The target is a bacterial methylated-DNA--protein-cysteine methyltransferase, a repair protein that removes methyl groups from damaged DNA. The binding site spans a short helix, the loop after it and neighbouring strands, with the N-terminus close by.

Target sequence: MKNIKGISFLYNKEIGYLEIIEEKDGISEISFLGNIDIETRKNLYNIFNESPLTKKCSQQLEEYFNGKKKEFNIKLDIKGTEFQKQCWKTLTKVPYGETISYSDEAKMIGNDKAVRAVGSANGKNCIPIIIPCHRIISKDGKLGGYSGGEGGNKGIEIKKYLLELEKKFK

Starting binder, a 117-residue nanobody: EVQLVESGGGLVQTGGSLRLSCTASGSKISDMVSGWYRQVPGTQYELVAGISDEGATQYEDSVKGRFTISRDNAKNTLYLQMNSLKPEDTGMYYCAGIAGPGEPVSWGQGTQVTVSS

Folding the sequences together gives this model.
């Protein structure tokens, strides 16, 4: 990624470190780093500082994890194809504590045959939580995948945590 | 998979110079935030010099003015020019980098620098 304006790190004991990056037009990336050697990463990134926007985003995420924030007020720098942006915009309409299916999302974007493509687009979401791809599950209630963190089982564990958190504080 | 391979270490007398090289594969050095770490015997690993994807640099205070980090994007290579070397600079030098947001830190295997009096 180029033209980084700010970086913040946030720790959550259930999912580990989050990396929050601001680029040209706003927050462009939230990454689930897990339990890593954060000091080496901070030292390499020491050239960059926290920005007012990454601090604000970190604070809103912290409030979200504590059940005190259900909607975000953060300027985003969203990069993707027009189809991907359609999918992600639709995700922001899914209310806190609720879920819809992949087929429901496909219907909402006006292409009910695009279920696999919707799933793929959700997997490329660079700004998870704020763009709530965790709120999309399979019609039979299975979680599916979660691409906002480590792949496979760890991504699913993050999704489970986010869904349980939202259910708890709904 | 990102791989980093260092070279250019060796034995040099106090006041001498060395240039370390770190060739990257699996990613472009121009997209990386990267740098040089060292472990001086009996100490912790420390960042000696760093360079951002846009070319901004940082240096540890004890090497400022003596060491210069640079890169050659065409050769996909990171450099550390070390001048006015002191016995205190003796250690194992490691190239490290992050290829992009969310990516892990990649490490080289290290190259030994020994500064004799």
């Amino acid at each position: 990624m180029k033209n980084i304006k700010g970086i913040s790190f946030l720790y959550n004991k259930e999912i580990g470190y989050l990396e929050i990056i601001e680029e040209k037009d706003g927050i462009s990336e939230i990454s689930f780093l897990g339990n890593i050697d954060i000091e080496t990463r901070k030292n390499l990134y020491n050239i960059f500082n926290e920005s007012p926007l990454t601090k604000k985003c970190s604070q809103q995420l912290e409030e979200y994890f504590n059940g005190k924030k259900k909607e975000f007020n953060i300027k985003l720098d969203i990069k993707g194809t027009e189809f991907q942006k359609q999918c992600w915009k639709t995700l922001t309409k899914v209310p806190y504590g609720e879920t819809i299916s992949y087929s429901d999302e496909a219907k909402m974007i006006g292409n009910d045959k695009a279920v696999r493509a919707v799933g793929s687009a959700n997997g490329k979401n660079c700004i998870p939580i704020i763009i709530p791809c965790h709120r999309i599950i399979s019609k039979d209630g299975k979680l599916g995948g979660y691409s906002g963190g480590e792949g496979g089982n760890k991504g699913i564990e993050i999704k489970k945590y986010l869904l349980e958190l939202e259910k708890k504080f709904k | 998979e990102v791989q980093l391979v260092e070279s250019g270490g060796g034995l040099v007398q106090t006041g001498g110079s060395l240039r370390l090289s770190c060739t990257a594969s699996g990613s472009k050095i121009s997209d990386m935030v990267s740098g040089w770490y060292r472990q001086v015997p009996g100490t912790q690993y420390e960042l000696v010099a760093g360079i951002s994807d846009e070319g901004a640099t940082q240096y540890e205070d004890s090497v400022k003015g003596r060491f210069t980090i640079s890169r050659d994007n065409a050769k996909n290579t990171l450099y550390l020019q070390m001048n006015s070397l002191k016995p205190e600079d003796t250690g194992m030098y490691y190239c490290a980098g992050i290829a992009g947001p969310g990516e892990p830190v990649s490490w080289g295997q290290g190259t030994q620098v020994t500064v004799s009096s």

All structures and binding effects here are computed, not measured. Numbering runs sequentially along each chain and follows no antibody scheme.

Initially, the binder's Val33, Tyr37, Ile98 and Val105 gather around the target's helical Leu44. CDR2 lies against the target's Ile47 and Phe48, while CDR3 reaches its strand residues Glu19, Ile21 and Glu29. Each variant changes the binder and is compared with the incumbent, the best design so far.

P104I changes a CDR3 proline that only grazes the target's Arg41. Which way does affinity move?

Prediction: Downward, and probably far. No reliable bound structure emerges. So light a contact cannot explain this, but the proline's ring may hold the loop in shape.

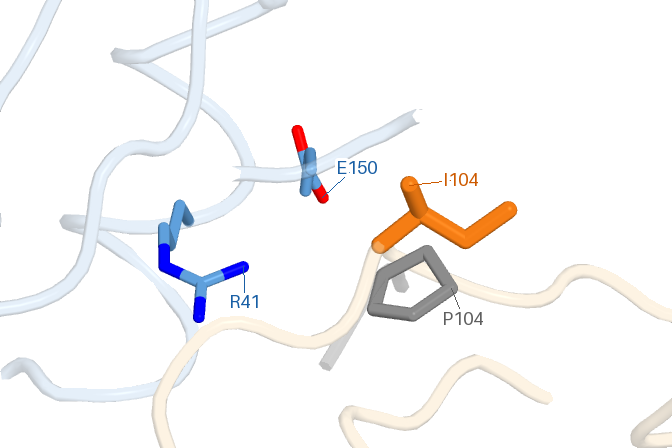
P104I beside the target's Arg41 and Glu150, with the old side chain gray, the new one orange and target residues blue. Each close-up shows one of several predicted models, with close polar atoms joined by dashes; a bond that most other predictions lack is treated as absent in the text.

CDR3's Pro101 rests against the target's Ile21 and Glu29. Is the P101R version a better binder than the incumbent?

Prediction: No, it is likely poorer. Arginine keeps both contacts and forms salt bridges to the target's Glu23 and Glu29, while the binder's Val33 and Asp53 reach the target's Met1. Exposed salt bridges often yield little, and these may not repay the loss of proline's rigidity.

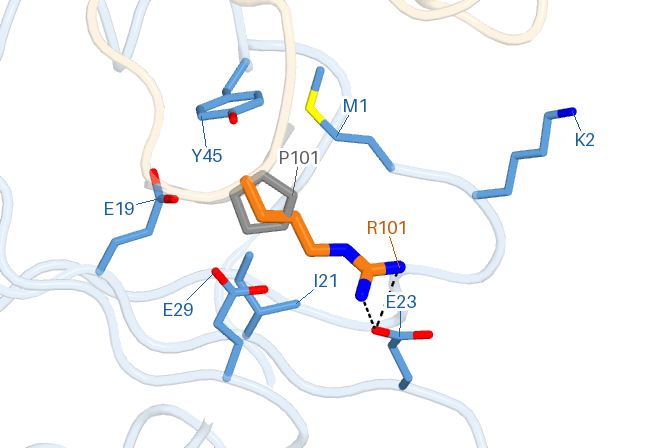
P101R with the target's Ile21, Glu23 and Glu29.

P101G removes that same ring from against the target's Ile21 and Glu29. Does it cost any binding?

Prediction: Yes, a great deal, and the complex cannot be modelled with confidence. Glycine offers neither a packing surface nor backbone restraint, and both probably matter here.

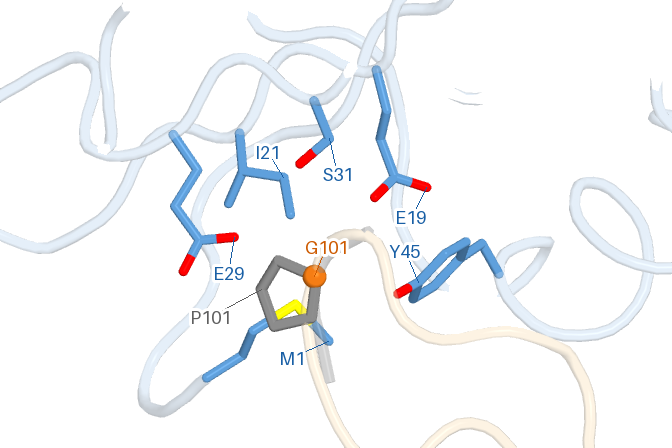
P101G near the target's Glu19, Ile21 and Glu29.

V33A+I98R changes CDR1's Val33, which touches the target's Leu44 and Tyr45, and CDR3's Ile98, which touches those two and Arg41. Where does affinity go?

Prediction: Sharply downward, with no dependable binding arrangement. Alanine shrinks the nonpolar surface, and arginine brings a positive charge near the target's Arg41. Either could be responsible.

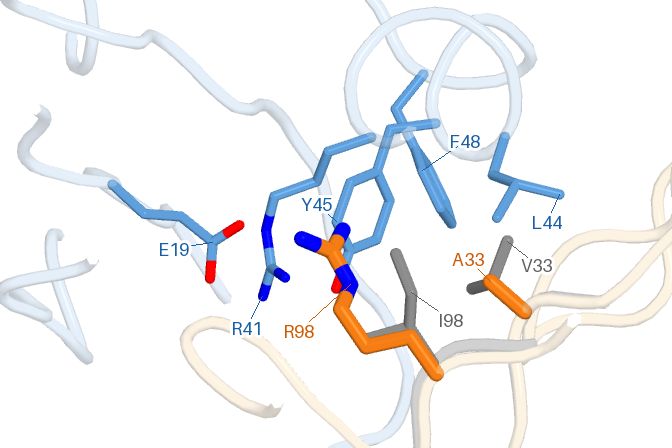
V33A+I98R laid onto the incumbent's pose, with the target's Arg41, Leu44 and Tyr45.

P101D puts an acid in place of the proline lying on the target's Ile21 and Glu29. Does this make a better binder?

Prediction: No, a much poorer one, whose placement is uncertain. Aspartate probably loses proline's stiffness and packing while also repelling the target's glutamates, which would explain why arginine fares less badly.

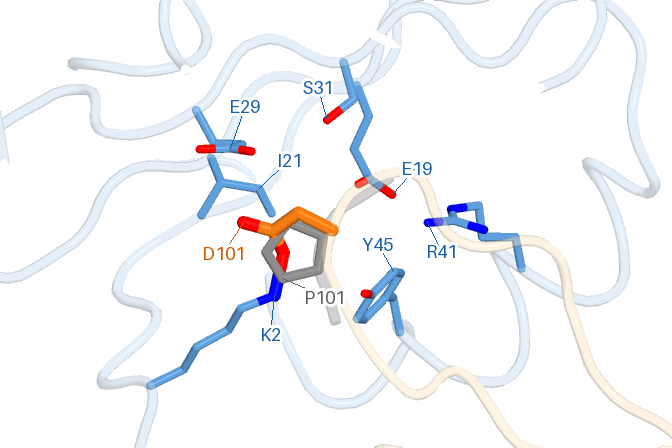
P101D near the target's Glu19, Ile21 and Glu29.

CDR3's Gly100 brushes the target's Arg41 and Tyr45. Is there a price for G100L?

Prediction: Yes, binding is expected to weaken. Leucine merely skims the target's Arg41 and finds no new packing. It may restrict a turn that suits glycine without giving anything back.

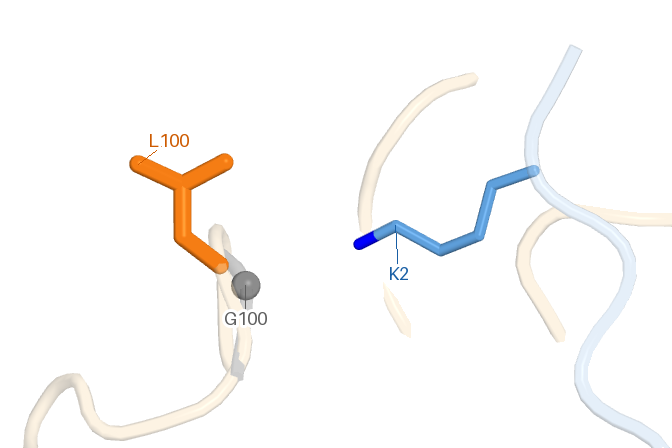
G100L with the target's Lys2.

G50D adds a side chain at CDR2's Gly50, which has no consistent contact with the target. How does affinity respond?

Prediction: It likely falls steeply, and no convincing complex forms. A carboxylate here would probably be partly buried near the target's backbone carbonyls, to which it cannot donate hydrogen bonds.

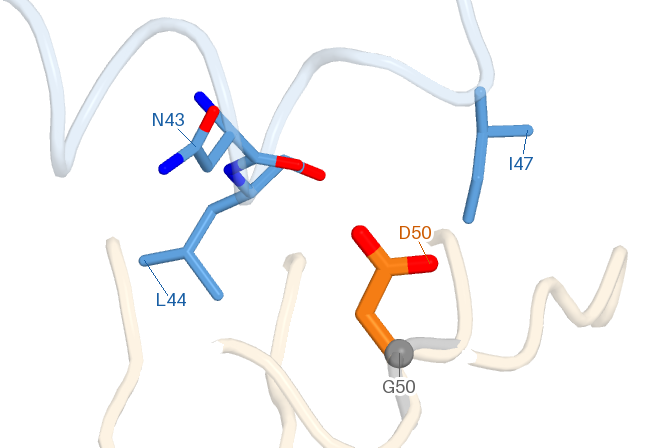
G50D laid onto the incumbent's pose, with the target's Asn43, Leu44 and Ile47.

CDR2's Thr57 makes only a glancing contact with the target's Ile47. Does T57F outperform the incumbent?

Prediction: Yes, it is likely the better binder. The ring settles against the target's Leu44, Asn46 and Ile47. The binder gives up hydrogen bonds from Tyr37 to the target's Thr40 backbone and from Gln58 to the target's Asn43 backbone and Asn46, but the added packing apparently outweighs them. T57F is carried forward.

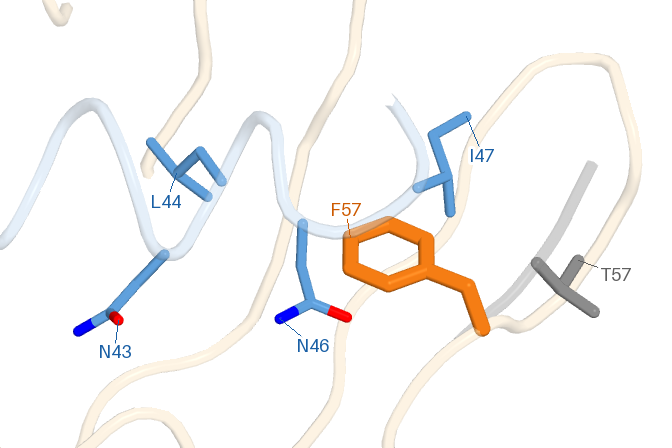
T57F with the target's Leu44, Asn46 and Ile47.

D31G+F57T changes CDR1's Asp31, which grazes the target's Met1, and removes the ring lying on the target's Leu44, Asn46 and Ile47. Is any binding sacrificed?

Prediction: Yes, binding is expected to drop. Neither new residue holds a lasting contact, although the binder's Tyr37 and Gln58 regain their bonds to the target's backbone and its Ser52 meets the target's Ile47. Losing the ring fits the previous result, but D31G may contribute too.

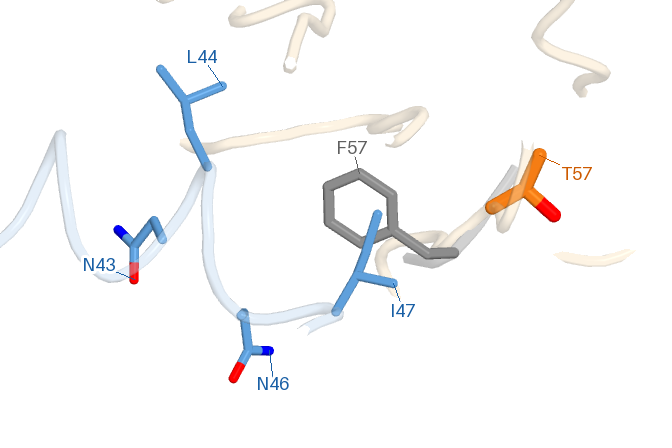
F57T with the target's Leu44, Asn46 and Ile47.

G50N places an amide at the CDR2 glycine, which still has no regular partner on the target. In which direction does affinity shift?

Prediction: Upward; affinity likely rises. Asparagine hydrogen-bonds to the target's Leu44 backbone and Asn46, and lies against its Ile47. The binder's Tyr37 recovers its bond to the target's Thr40, and its Val33 and Ser52 meet the target's Phe48 and Ile47 respectively, while its Phe57 loses its packing. Asparagine is about aspartate's size but is neutral and donates hydrogen bonds, which probably explains the contrast, though G50D was tested without Phe57. G50N joins the incumbent.

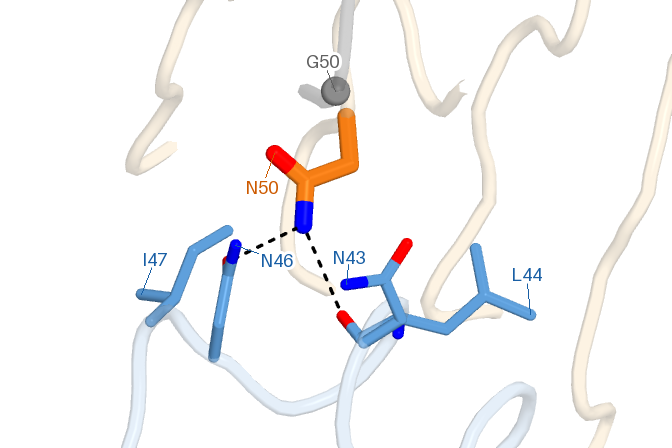
G50N with the target's Leu44, Asn46 and Ile47.

The binder's Phe57 now only brushes the target's Ile47. Is the F57Y version the better binder?

Prediction: No, the two are on par. Tyrosine makes the same faint contact, and its hydroxyl appears to find no partner. The binder's Pro101 picks up the target's Lys2 without evident benefit. Phenylalanine stays.

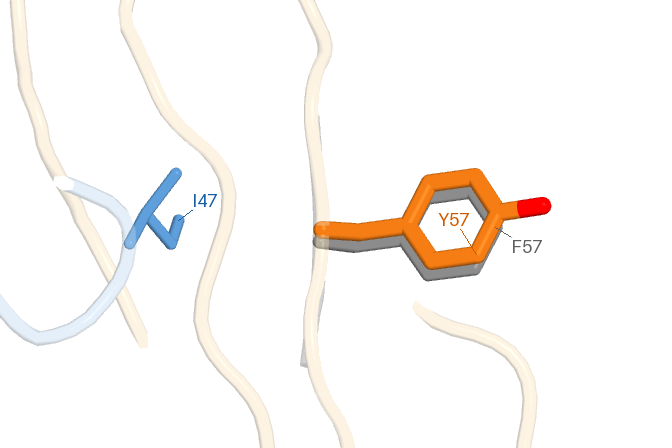
F57Y with the target's Ile47.

N50H changes the asparagine that bonds to the target's Leu44 backbone and Asn46 and touches its Ile47. Does binding suffer?

Prediction: Yes, severely. Histidine keeps the backbone bond and presses on the target's Leu44, but loses its Asn46 and Ile47. The binder's Gln58 bonds to that asparagine instead, while its Val33, Tyr37 and Leu47 lose contacts with the target's Phe48, Thr40 and Asn43 respectively. The ring may be too bulky to let these neighbours sit properly.

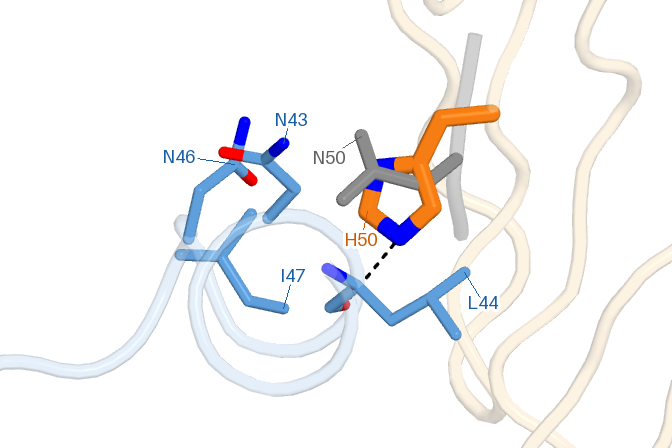
N50H with the target's Leu44, Asn46 and Ile47.

G35S+I51L changes CDR1's Gly35 and CDR2's Ile51, which lightly touch the target's Leu44 and Ile47 respectively. Which way does affinity go?

Prediction: Downward, by a wide margin. Both contacts stay faint. The binder's Gln58 gains a bond to the target's Asn46, but its Tyr37 and Leu47 lose the target's Thr40 and Asn43. The contacts do not fully explain so large a drop, and neither change can be singled out.

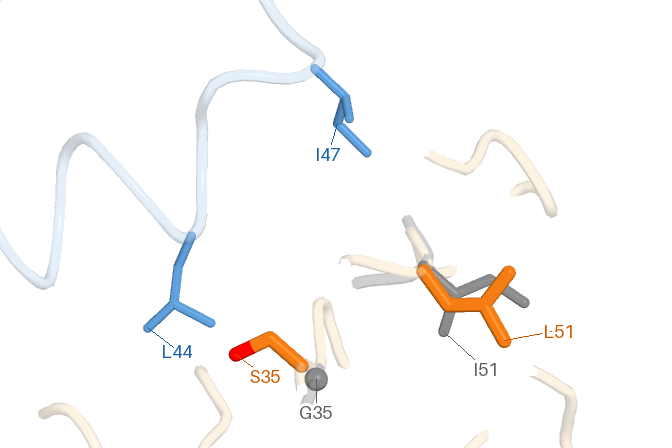
G35S+I51L with the target's Leu44 and Ile47.

CDR3's Gly102 hydrogen-bonds through its backbone to the target's Glu19. Does G102S improve on the incumbent?

Prediction: No, it likely binds less well. That bond disappears, and serine only skims the target's Glu29, Ser31 and Arg41. The binder's Val105 trades the target's Leu44 for its Asp37, and the binder's Pro101 and Tyr37 add contacts with the target's Arg41 and Thr40. The loop seems to rearrange, perhaps because its earlier shape needs glycine.

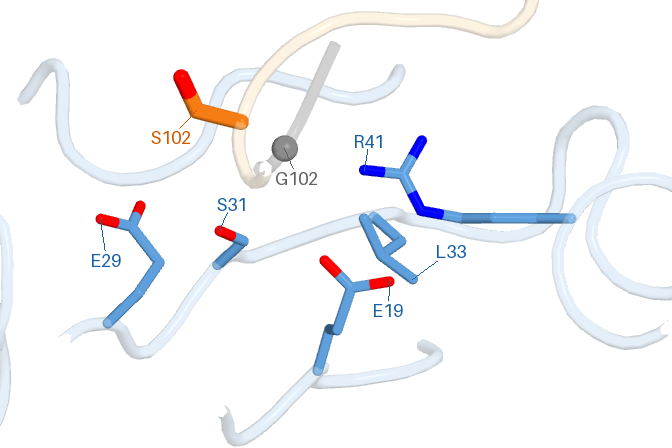
G102S with the target's Glu19, Glu29, Ser31 and Arg41.

S52L+Q58N changes two CDR2 residues that both rest on the target's Ile47. Does it cost any binding?

Prediction: No, binding is expected to strengthen. Leucine spreads across the target's Met1, Lys2, Ile47 and Phe48, and the shorter amide of the binder's Asn58 bonds to the target's Asn46. The binder's Glu54 loses its bond to the target's Asn3 backbone. Broader packing and the new bond are both plausible causes, and this variant cannot separate them. Both changes are kept.

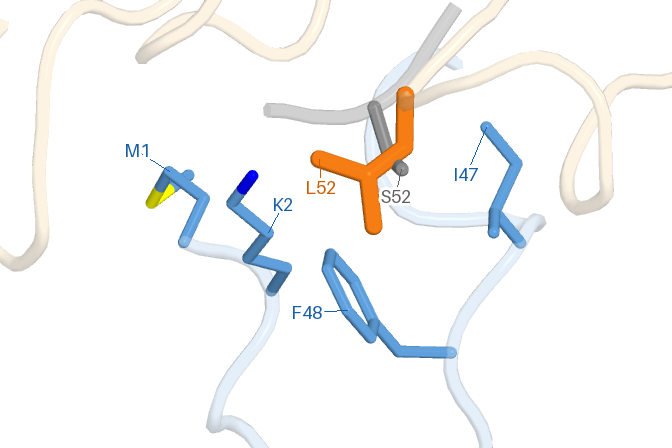
S52L with the target's Met1, Lys2, Ile47 and Phe48.

The best design overall carries G50N+S52L+T57F+Q58N. It has a confidently modelled interface and is predicted to bind far better than the starting nanobody.

Final sequence: EVQLVESGGGLVQTGGSLRLSCTASGSKISDMVSGWYRQVPGTQYELVANILDEGAFNYEDSVKGRFTISRDNAKNTLYLQMNSLKPEDTGMYYCAGIAGPGEPVSWGQGTQVTVSS

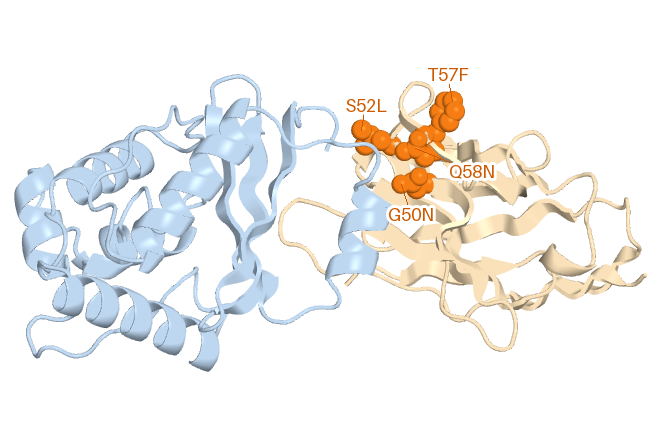
The final complex, with the target pale blue, the binder pale orange and side chains that differ from the start as orange spheres.

The predictions favor nonpolar cover for the target's helix. The binder's Val33, Tyr37, Ile98, Val105 and Trp107 together supply it over the target's Thr40, Leu44 and Tyr45, with the tyrosine also bonding to the helix backbone.

In CDR2, they favor a small neutral amide at position 50, bonding to the backbone of the target's Asn43 and Leu44 and to its Asn46. Leucine at binder position 52, covering the target's Ile47, Phe48 and N-terminus, is favored together with asparagine at 58. Either phenylalanine or tyrosine suits binder position 57, although the ring's early packing does not persist.

In CDR3, they favor keeping Gly100, Pro101, Gly102 and Pro104. This loop presents Pro101 to the target's Ile21 and Glu29, and the backbones of Gly102 and Glu103 to the target's Glu19 and Arg41. The changes to avoid are replacements of those glycines and prolines, even ones that add salt bridges, an acid or a bulky ring at binder position 50, and the pairs V33A+I98R and G35S+I51L.